# Reading a minibinder interface, one side chain at a time

The target is an N-acetyltransferase domain-containing protein.

Target sequence: MVHLFEGDNMNIEYKETHDFTREQLEELFLSVEWSSGHYPDKLVIAMKNFKTVISAWDGDKLIGMICAMDDGIMNAYVHYLLVNPKYHGLKIGRTLVSMIKEHYKDYLRIAVIAYDKELHFYENCGFEKSKDASPMFITSLWT

Starting minibinder: SAAAALLAKFSPYYIEAVRGNAELVYDIVRTAGMSRAELEELVEDLAEDRGSKERISLLTYLLEEVAANDDGAAMKEFLRLMRRKVQ

Computed backbone of the complex, before any changes:
């Protein structure tokens, strides 16, 4: 997969780290127009507290990430999955999900709350839309 | 104009990221010697990542701009496939 675009186009590297600068997080989150990008200092702390953070890099540039919380044995919840729109079409989102699925392969449930426009993407990744459950929020951040 | 109306729907930061994507995709299609099947796969991957016809329309518009002087067969076929995605 990575070899489809070998040469001088780019090399995408994946890391498991919780350490990010506020500038890296701000740039990535605002590139996808997520309101959490207006709270980069909180994002730095949040990344240290997520149980699993997998990130995608173009050199020193953070271009994508997936973040999950878990209970250590049964349930994992993916809260952030984002890819800088400059890098769409390169299967980065699918790769991040694949890595999360491998990490949690022995868990009973991996959950995500998806926008309707993302349903096709997640279904192609092996998720199934709930038939009779709805997410419920108390929030001022709807993106 | 129609172009102005489309651009007004997106933030400047998002538009610049999508312009960068258009430039990246243009370079790939121009240089990689892609078969029609590979072009179709790229179109499907882009459409999947964008998630909406509006966002695919923005990318397609910017691709037309970036590739304005390219007469290559692969690029013409790629743009044709992209246009079909927004119809």
């Amino acid at each position: 997969m990575v070899h489809l675009f070998e040469g001088d186009n780019m090399n995408i590297e994946y890391k498991e780290t919780h350490d990010f600068t506020r500038e890296q997080l701000e740039e990535l989150f605002l590139s996808v127009e997520w309101s959490s990008g207006h709270y980069p200092d909180k994002l730095v702390i949040a990344m240290k507290n997520f149980k699993t953070v997998i990130s995608a890099w173009d050199g020193d540039k953070l271009i994508g990430m997936i973040c999950a919380m878990d209970d250590g044995i049964m349930n994992a919840y993916v809260h952030y999955l984002l890819v800088n729109p400059k890098y769409h079409g390169l299967k980065i989102g699918r790769t991040l999900v694949s890595m999360i699925k491998e990490h949690y392969k022995d868990y009973l449930r991996i959950a995500v709350i998806a926008y309707d426009k993302e349903l096709h993407f997640y279904e192609n990744c092996g998720f199934e839309k709930s038939k009779d459950a709805s997410p419920m929020f108390i929030t001022s951040l709807w993106t | 104009s129609a172009a102005a109306a489309l651009l007004a729907k997106f933030s400047p930061y998002y538009i610049e990221a999508v312009r960068g994507n258009a430039e990246l995709v243009y370079d790939i299609v121009r240089t990689a010697g892609m078969s029609r099947a590979e072009l179709e796969e790229l179109v499907e991957d882009l459409a999947e990542d964008r998630g909406s016809k509006e966002r695919i329309s923005l990318l397609t518009y910017l691709l037309e701009e970036v590739a304005a002087n390219d007469d290559g067969a692969a690029m013409k076929e790629f743009l044709r496939l992209m246009r079909r995605k927004v119809q």

Every structure and binding effect here is computed rather than measured.

## Along helices 2 and 3

What does L24M do in the binder's helix 2? Predicted binding is about the same. Leu24 rests against the target's Met10, while methionine reaches its Leu90, and binder Tyr13 gains contact with target Leu30. One hydrophobic partner seems as good as another, and the starting design remains the incumbent, the best so far.

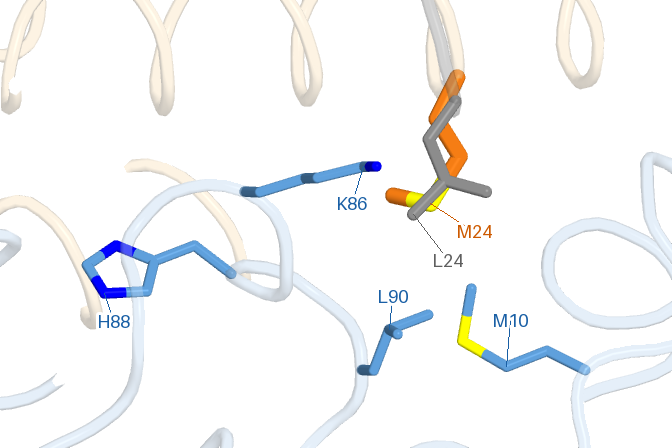
L24M near target Met10 and Leu90, with the old side chain gray, the new one orange and target residues blue. Each close-up shows one of several predicted models, with close polar atoms joined by dashes; the description keeps to bonds found in a majority of the models.

How about D45E/G51D, in helix 3 and the following loop? The pair is predicted to bind far worse, with no reliable placement on the target. Binder Asp45 forms a salt bridge with target Lys91, and binder Gly51 grazes target Lys117. A longer acid might misalign the bridge, or losing glycine might strain the loop; this step cannot separate them.

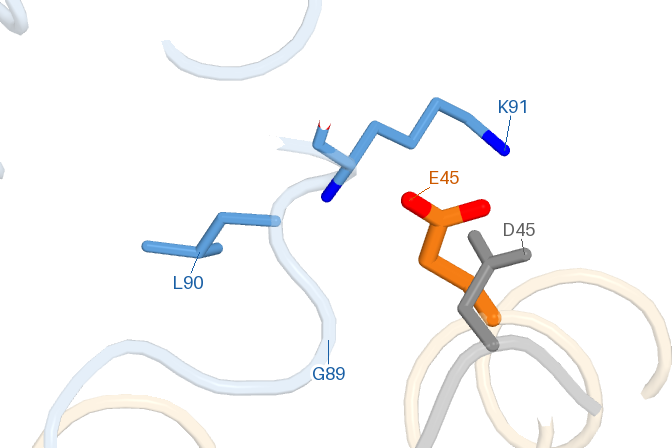
D45E overlaid on the incumbent's pose, beside target Gly89, Leu90 and Lys91.

What if N21E puts an acid in helix 2? Predicted binding is far weaker. Binder Asn21 hydrogen-bonds to the target backbone at Lys86 and His88, whereas the variant finds no convincing pose. Glutamate is longer and lacks the amide's hydrogen-bond donor, either of which could matter.

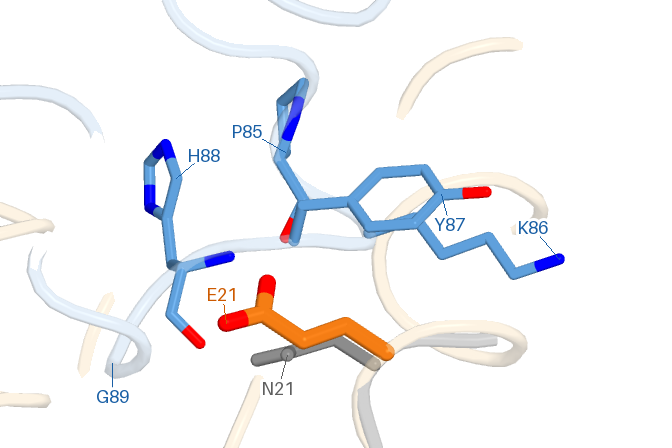
N21E overlaid on the incumbent's pose, with target Pro85 through Gly89.

And N21T, small and neutral? It greatly underperforms in silico, leaving the complex uncertain. Threonine can donate a hydrogen bond, but its short, branched side chain probably cannot reproduce asparagine's links to the target backbone.

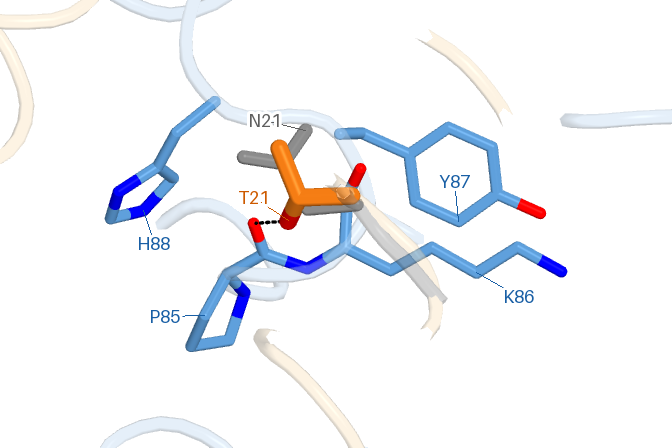
N21T beside target Pro85 through His88.

What follows from E48I in helix 3? The design is predicted to bind much more weakly and has no dependable pose. Binder Glu48 makes a salt bridge with the target's Arg94, hydrogen-bonds to its Asn124 and lies against its Phe121. Isoleucine could offer only the packing, which is apparently insufficient.

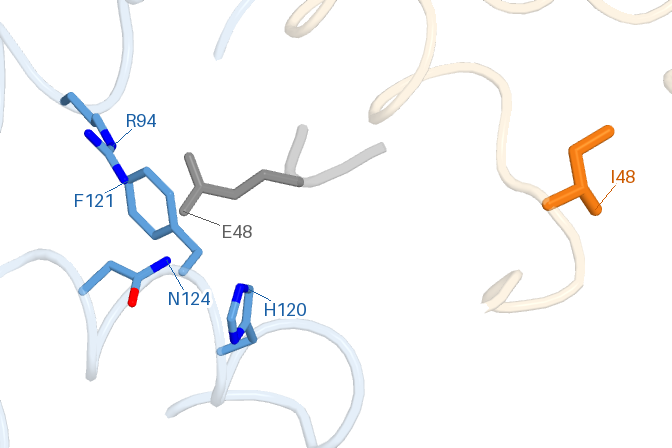
E48I overlaid on the incumbent's pose, near target Arg94, Phe121 and Asn124.

How does N21Y/S52E fare, changing helix 2 and the loop after helix 3? Predicted binding is far weaker, and no clear arrangement emerges. Binder Ser52 only brushes target Lys117, so suspicion falls on exchanging the binder's Asn21 for a bulky ring, although neither replacement is tested alone.

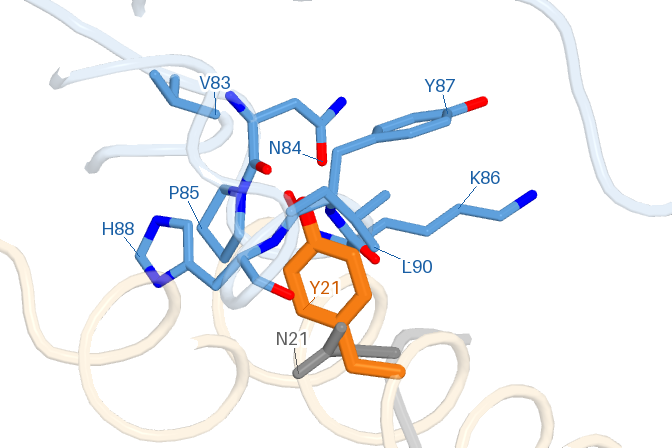
N21Y overlaid on the incumbent's pose, with target residues including Pro85, Lys86 and His88.

## Positions on helices 2 and 4

What happens when I28R adds a positive charge to helix 2? The design is predicted to bind better and becomes the incumbent. Ile28 touches the target's Phe5; arginine instead forms a salt bridge with its Asp8, a plausible source of the gain. Meanwhile, binder Ser11 gains packing against target Glu33, and binder Leu24 loses its packing against target Met10.

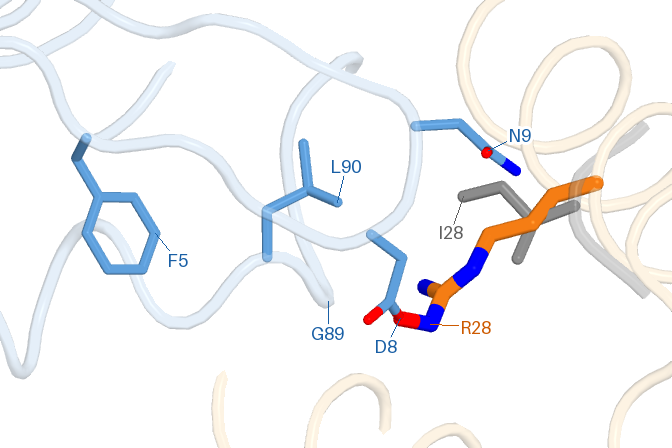
I28R with target residues including Phe5, Asp8 and Gly89.

With Arg28 in the binder, what does N21E do? Again it is predicted to bind far worse, without a trustworthy pose. The arginine apparently cannot compensate for losing asparagine's hydrogen bonds to the target backbone.

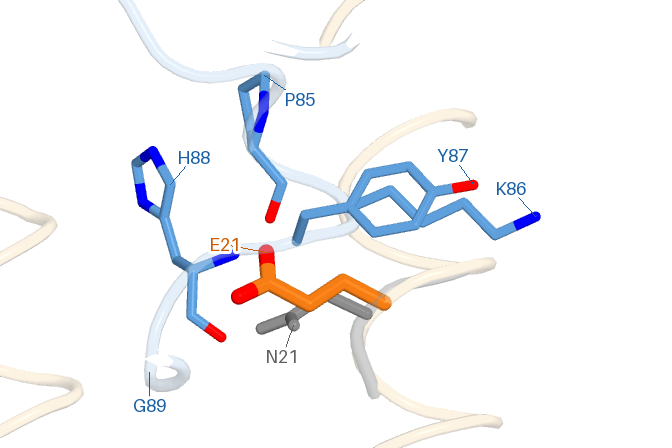
N21E laid onto the incumbent's pose, beside target Lys86, Tyr87 and His88.

What about reversing a charge in helix 4 with R55D? Predicted binding is much weaker, and the binder's placement becomes unclear. Binder Arg55 sits near the similarly charged target Lys117, so an acid might have turned repulsion into attraction. The contacts do not explain the loss.

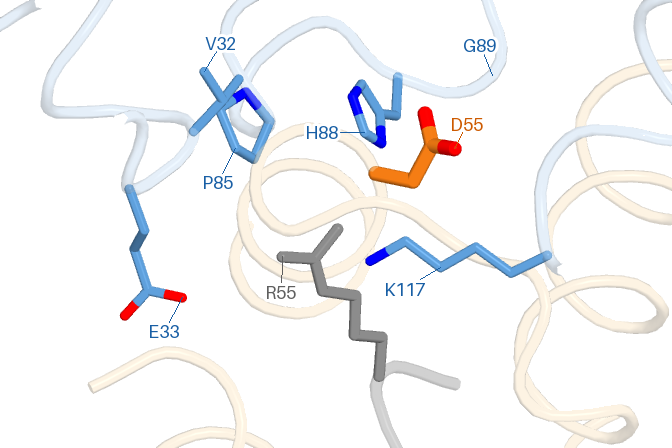
R55D overlaid on the incumbent's pose, with target residues including Glu33 and Lys117.

## Helix 3 and the target's His88

Where does L24T/R50G lead, shortening side chains in helices 2 and 3? The pair underperforms in silico. Binder Leu24, now against target Lys86, becomes a threonine that only skims target Met10. Binder Arg50 hydrogen-bonds to the target's Pro85 backbone and His88, and also leans on that histidine, which glycine scarcely reaches. Binder Asp49 gains a hydrogen bond to target His88, but binder Ser11 loses one to target Glu33. Reduced contact at either replaced position could be responsible.

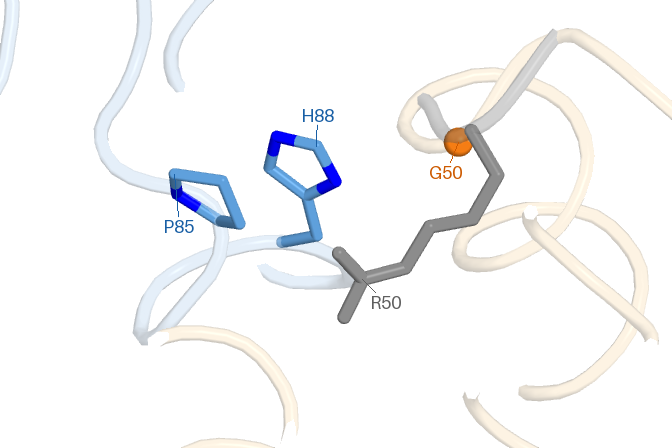
R50G beside target Pro85 and His88.

What comes of V43A in helix 3? It is predicted to bind far more weakly, with no settled pose. Binder Val43 has no consistent target contact, so the interface offers no explanation. It may support the binder's own fold.

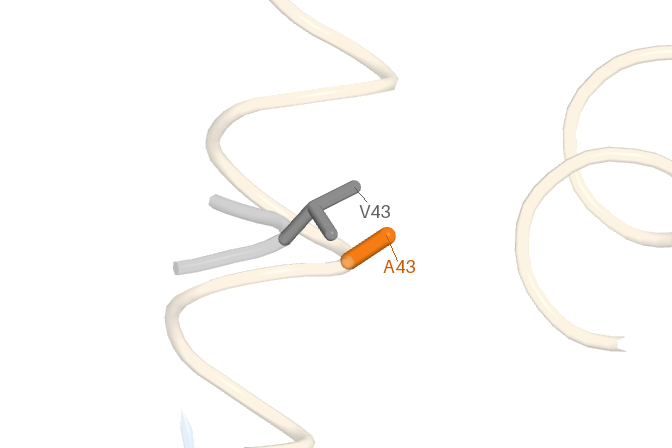
V43A, with no target residue close enough to draw.

How does an aromatic ring, R50F, do in the same helix? Predicted binding is stronger, and the replacement joins I28R in the incumbent. Phenylalanine gives up arginine's hydrogen bonds but stays against target His88, while binder Asn21 gains a hydrogen bond to the target's Pro85 backbone. Packing against the histidine ring seems to matter more here than bonding to it.

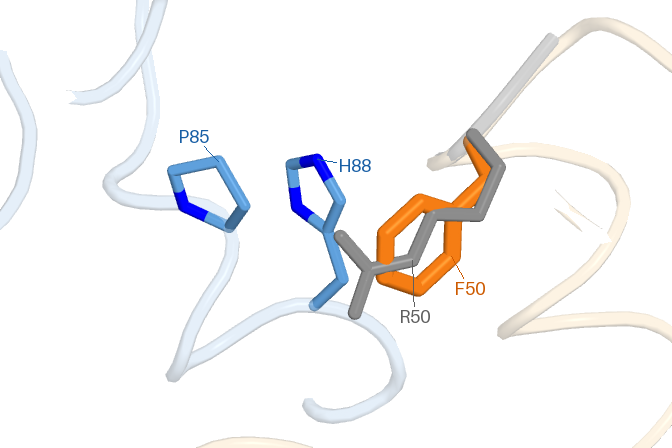
R50F beside target Pro85 and His88.

What of its helix 3 neighbours, changed together as E48L/D49H? This design is predicted to bind far worse. Binder Leu48 contacts the target's His120 and Phe121, and binder His49 the target's His88 and Phe121. Gone are the salt bridge to target Arg94 and the hydrogen bonds to target Asn124 and Gly89. Packing seems a poor substitute, though each replacement's share is unknown.

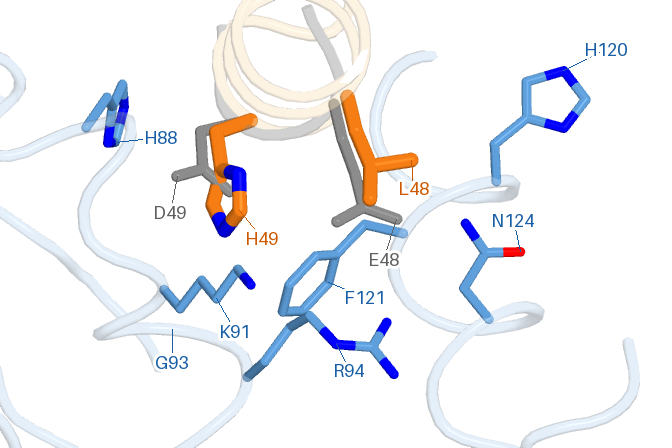
E48L/D49H among target residues including His88, Arg94, His120 and Phe121.

## Helix 2 and the end of helix 3

What does a polar ring, N21H, bring to helix 2? Predicted binding is far weaker, with no reliable pose. The incumbent's Asn21 bonds to the target backbone at Pro85, Lys86 and His88. Histidine can also donate and accept hydrogen bonds, which suggests that the amide's size and geometry count.

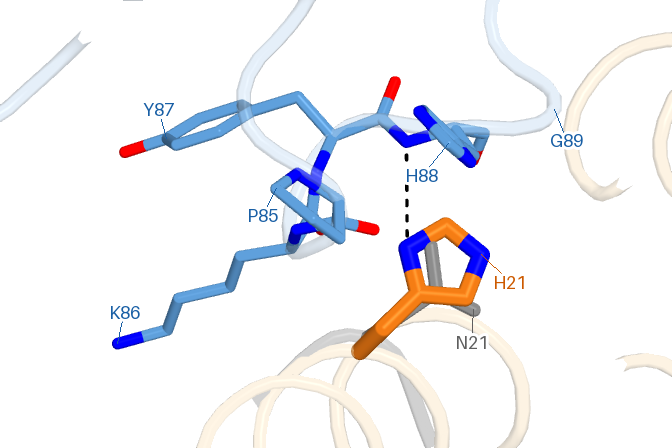
N21H with target Pro85 through Gly89.

And exchanging one positive side chain for another, R28K? Predicted binding is essentially unchanged, so the incumbent keeps arginine. By now, binder Arg28 only grazes the target's Asp8, Gly89 and Leu90, and lysine makes no lasting contact. The earlier salt bridge therefore looks dispensable.

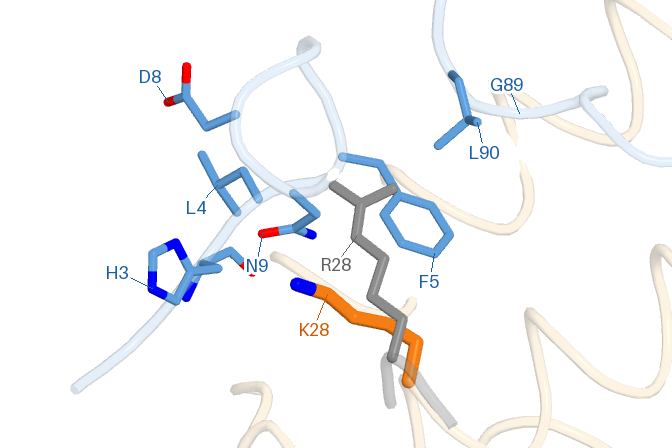
R28K near target residues including Asp8, Gly89 and Leu90.

What results from N21G/E48W, shrinking a helix 2 residue while enlarging one in helix 3? The pair is predicted to bind worse. Glycine loses asparagine's hydrogen bonds and hardly meets the target's Pro85 and Lys86. Tryptophan lies against the target's Arg94, Phe121 and Asn124 without glutamate's polar links. Binder Asp49 takes up a salt bridge with target Arg94, perhaps cushioning a loss that cannot be assigned to either replacement alone.

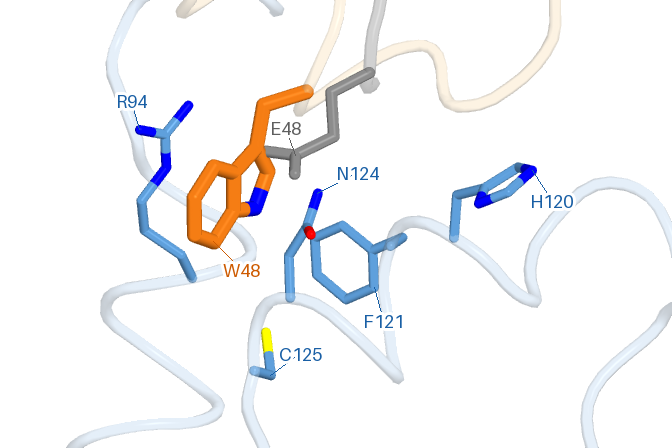
E48W with target residues including Arg94, Phe121 and Asn124.

How does Y13E/F50Y play out across helices 2 and 3? It outperforms the incumbent in silico and takes its place. Binder Glu13 settles against target Leu30, which tyrosine only brushes, and binder Tyr50 keeps a ring against target His88. Elsewhere, binder Tyr14 gains contact with target Val32, binder Arg28 hydrogen-bonds to the target's Gly89 backbone, and binder Asn21 trades its hydrogen bond to target Pro85 for packing. These adjustments may add up, but neither replacement can claim the credit alone.

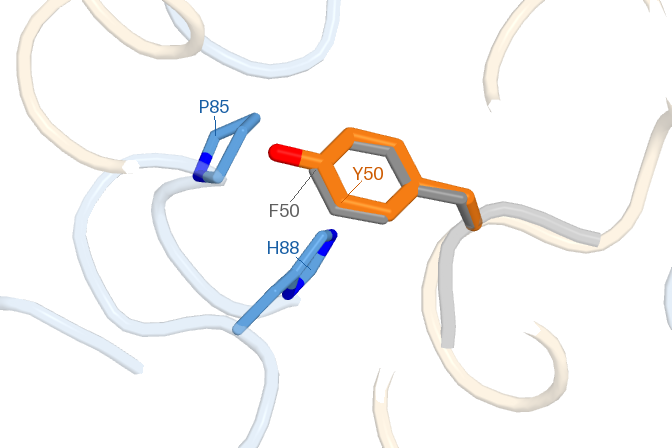
F50Y beside target Pro85 and His88.

## The whole interface

The best design overall carries Y13E/I28R/R50Y and is predicted to bind far more tightly than the start.

Final sequence: SAAAALLAKFSPEYIEAVRGNAELVYDRVRTAGMSRAELEELVEDLAEDYGSKERISLLTYLLEEVAANDDGAAMKEFLRLMRRKVQ

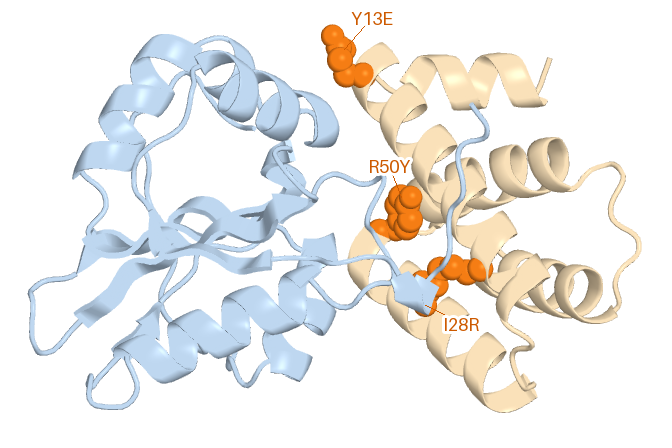
The final complex, with the target pale blue, the binder pale orange and side chains that differ from the start as orange spheres.

What, then, does this target want? The predictions favor a binder that grips the target loop from Pro85 to Lys91. Binder Asn21 supplies a compact amide for that loop's backbone, and every variant replacing it underperforms in silico. They also favor keeping the acids of binder helix 3: Glu41 and Asp45 for target Lys91, Glu48 for target Arg94 and Asn124, and Asp49 for the target's Gly89 backbone. Of these acids, only Glu48 is tested alone.

At binder position 50, the predictions favor an aromatic ring against target His88, and at position 28, a long, positive side chain, either arginine or lysine. The binder's Ser11, Glu13 and Tyr14 cover the target patch from Leu30 to Glu33, though their individual worth is untested.

The predictions discourage trading the polar links of binder positions 21 and 48 for packing alone, reversing the charge of binder Arg55, and trimming binder Val43, which seems to matter even without a steady contact with the target.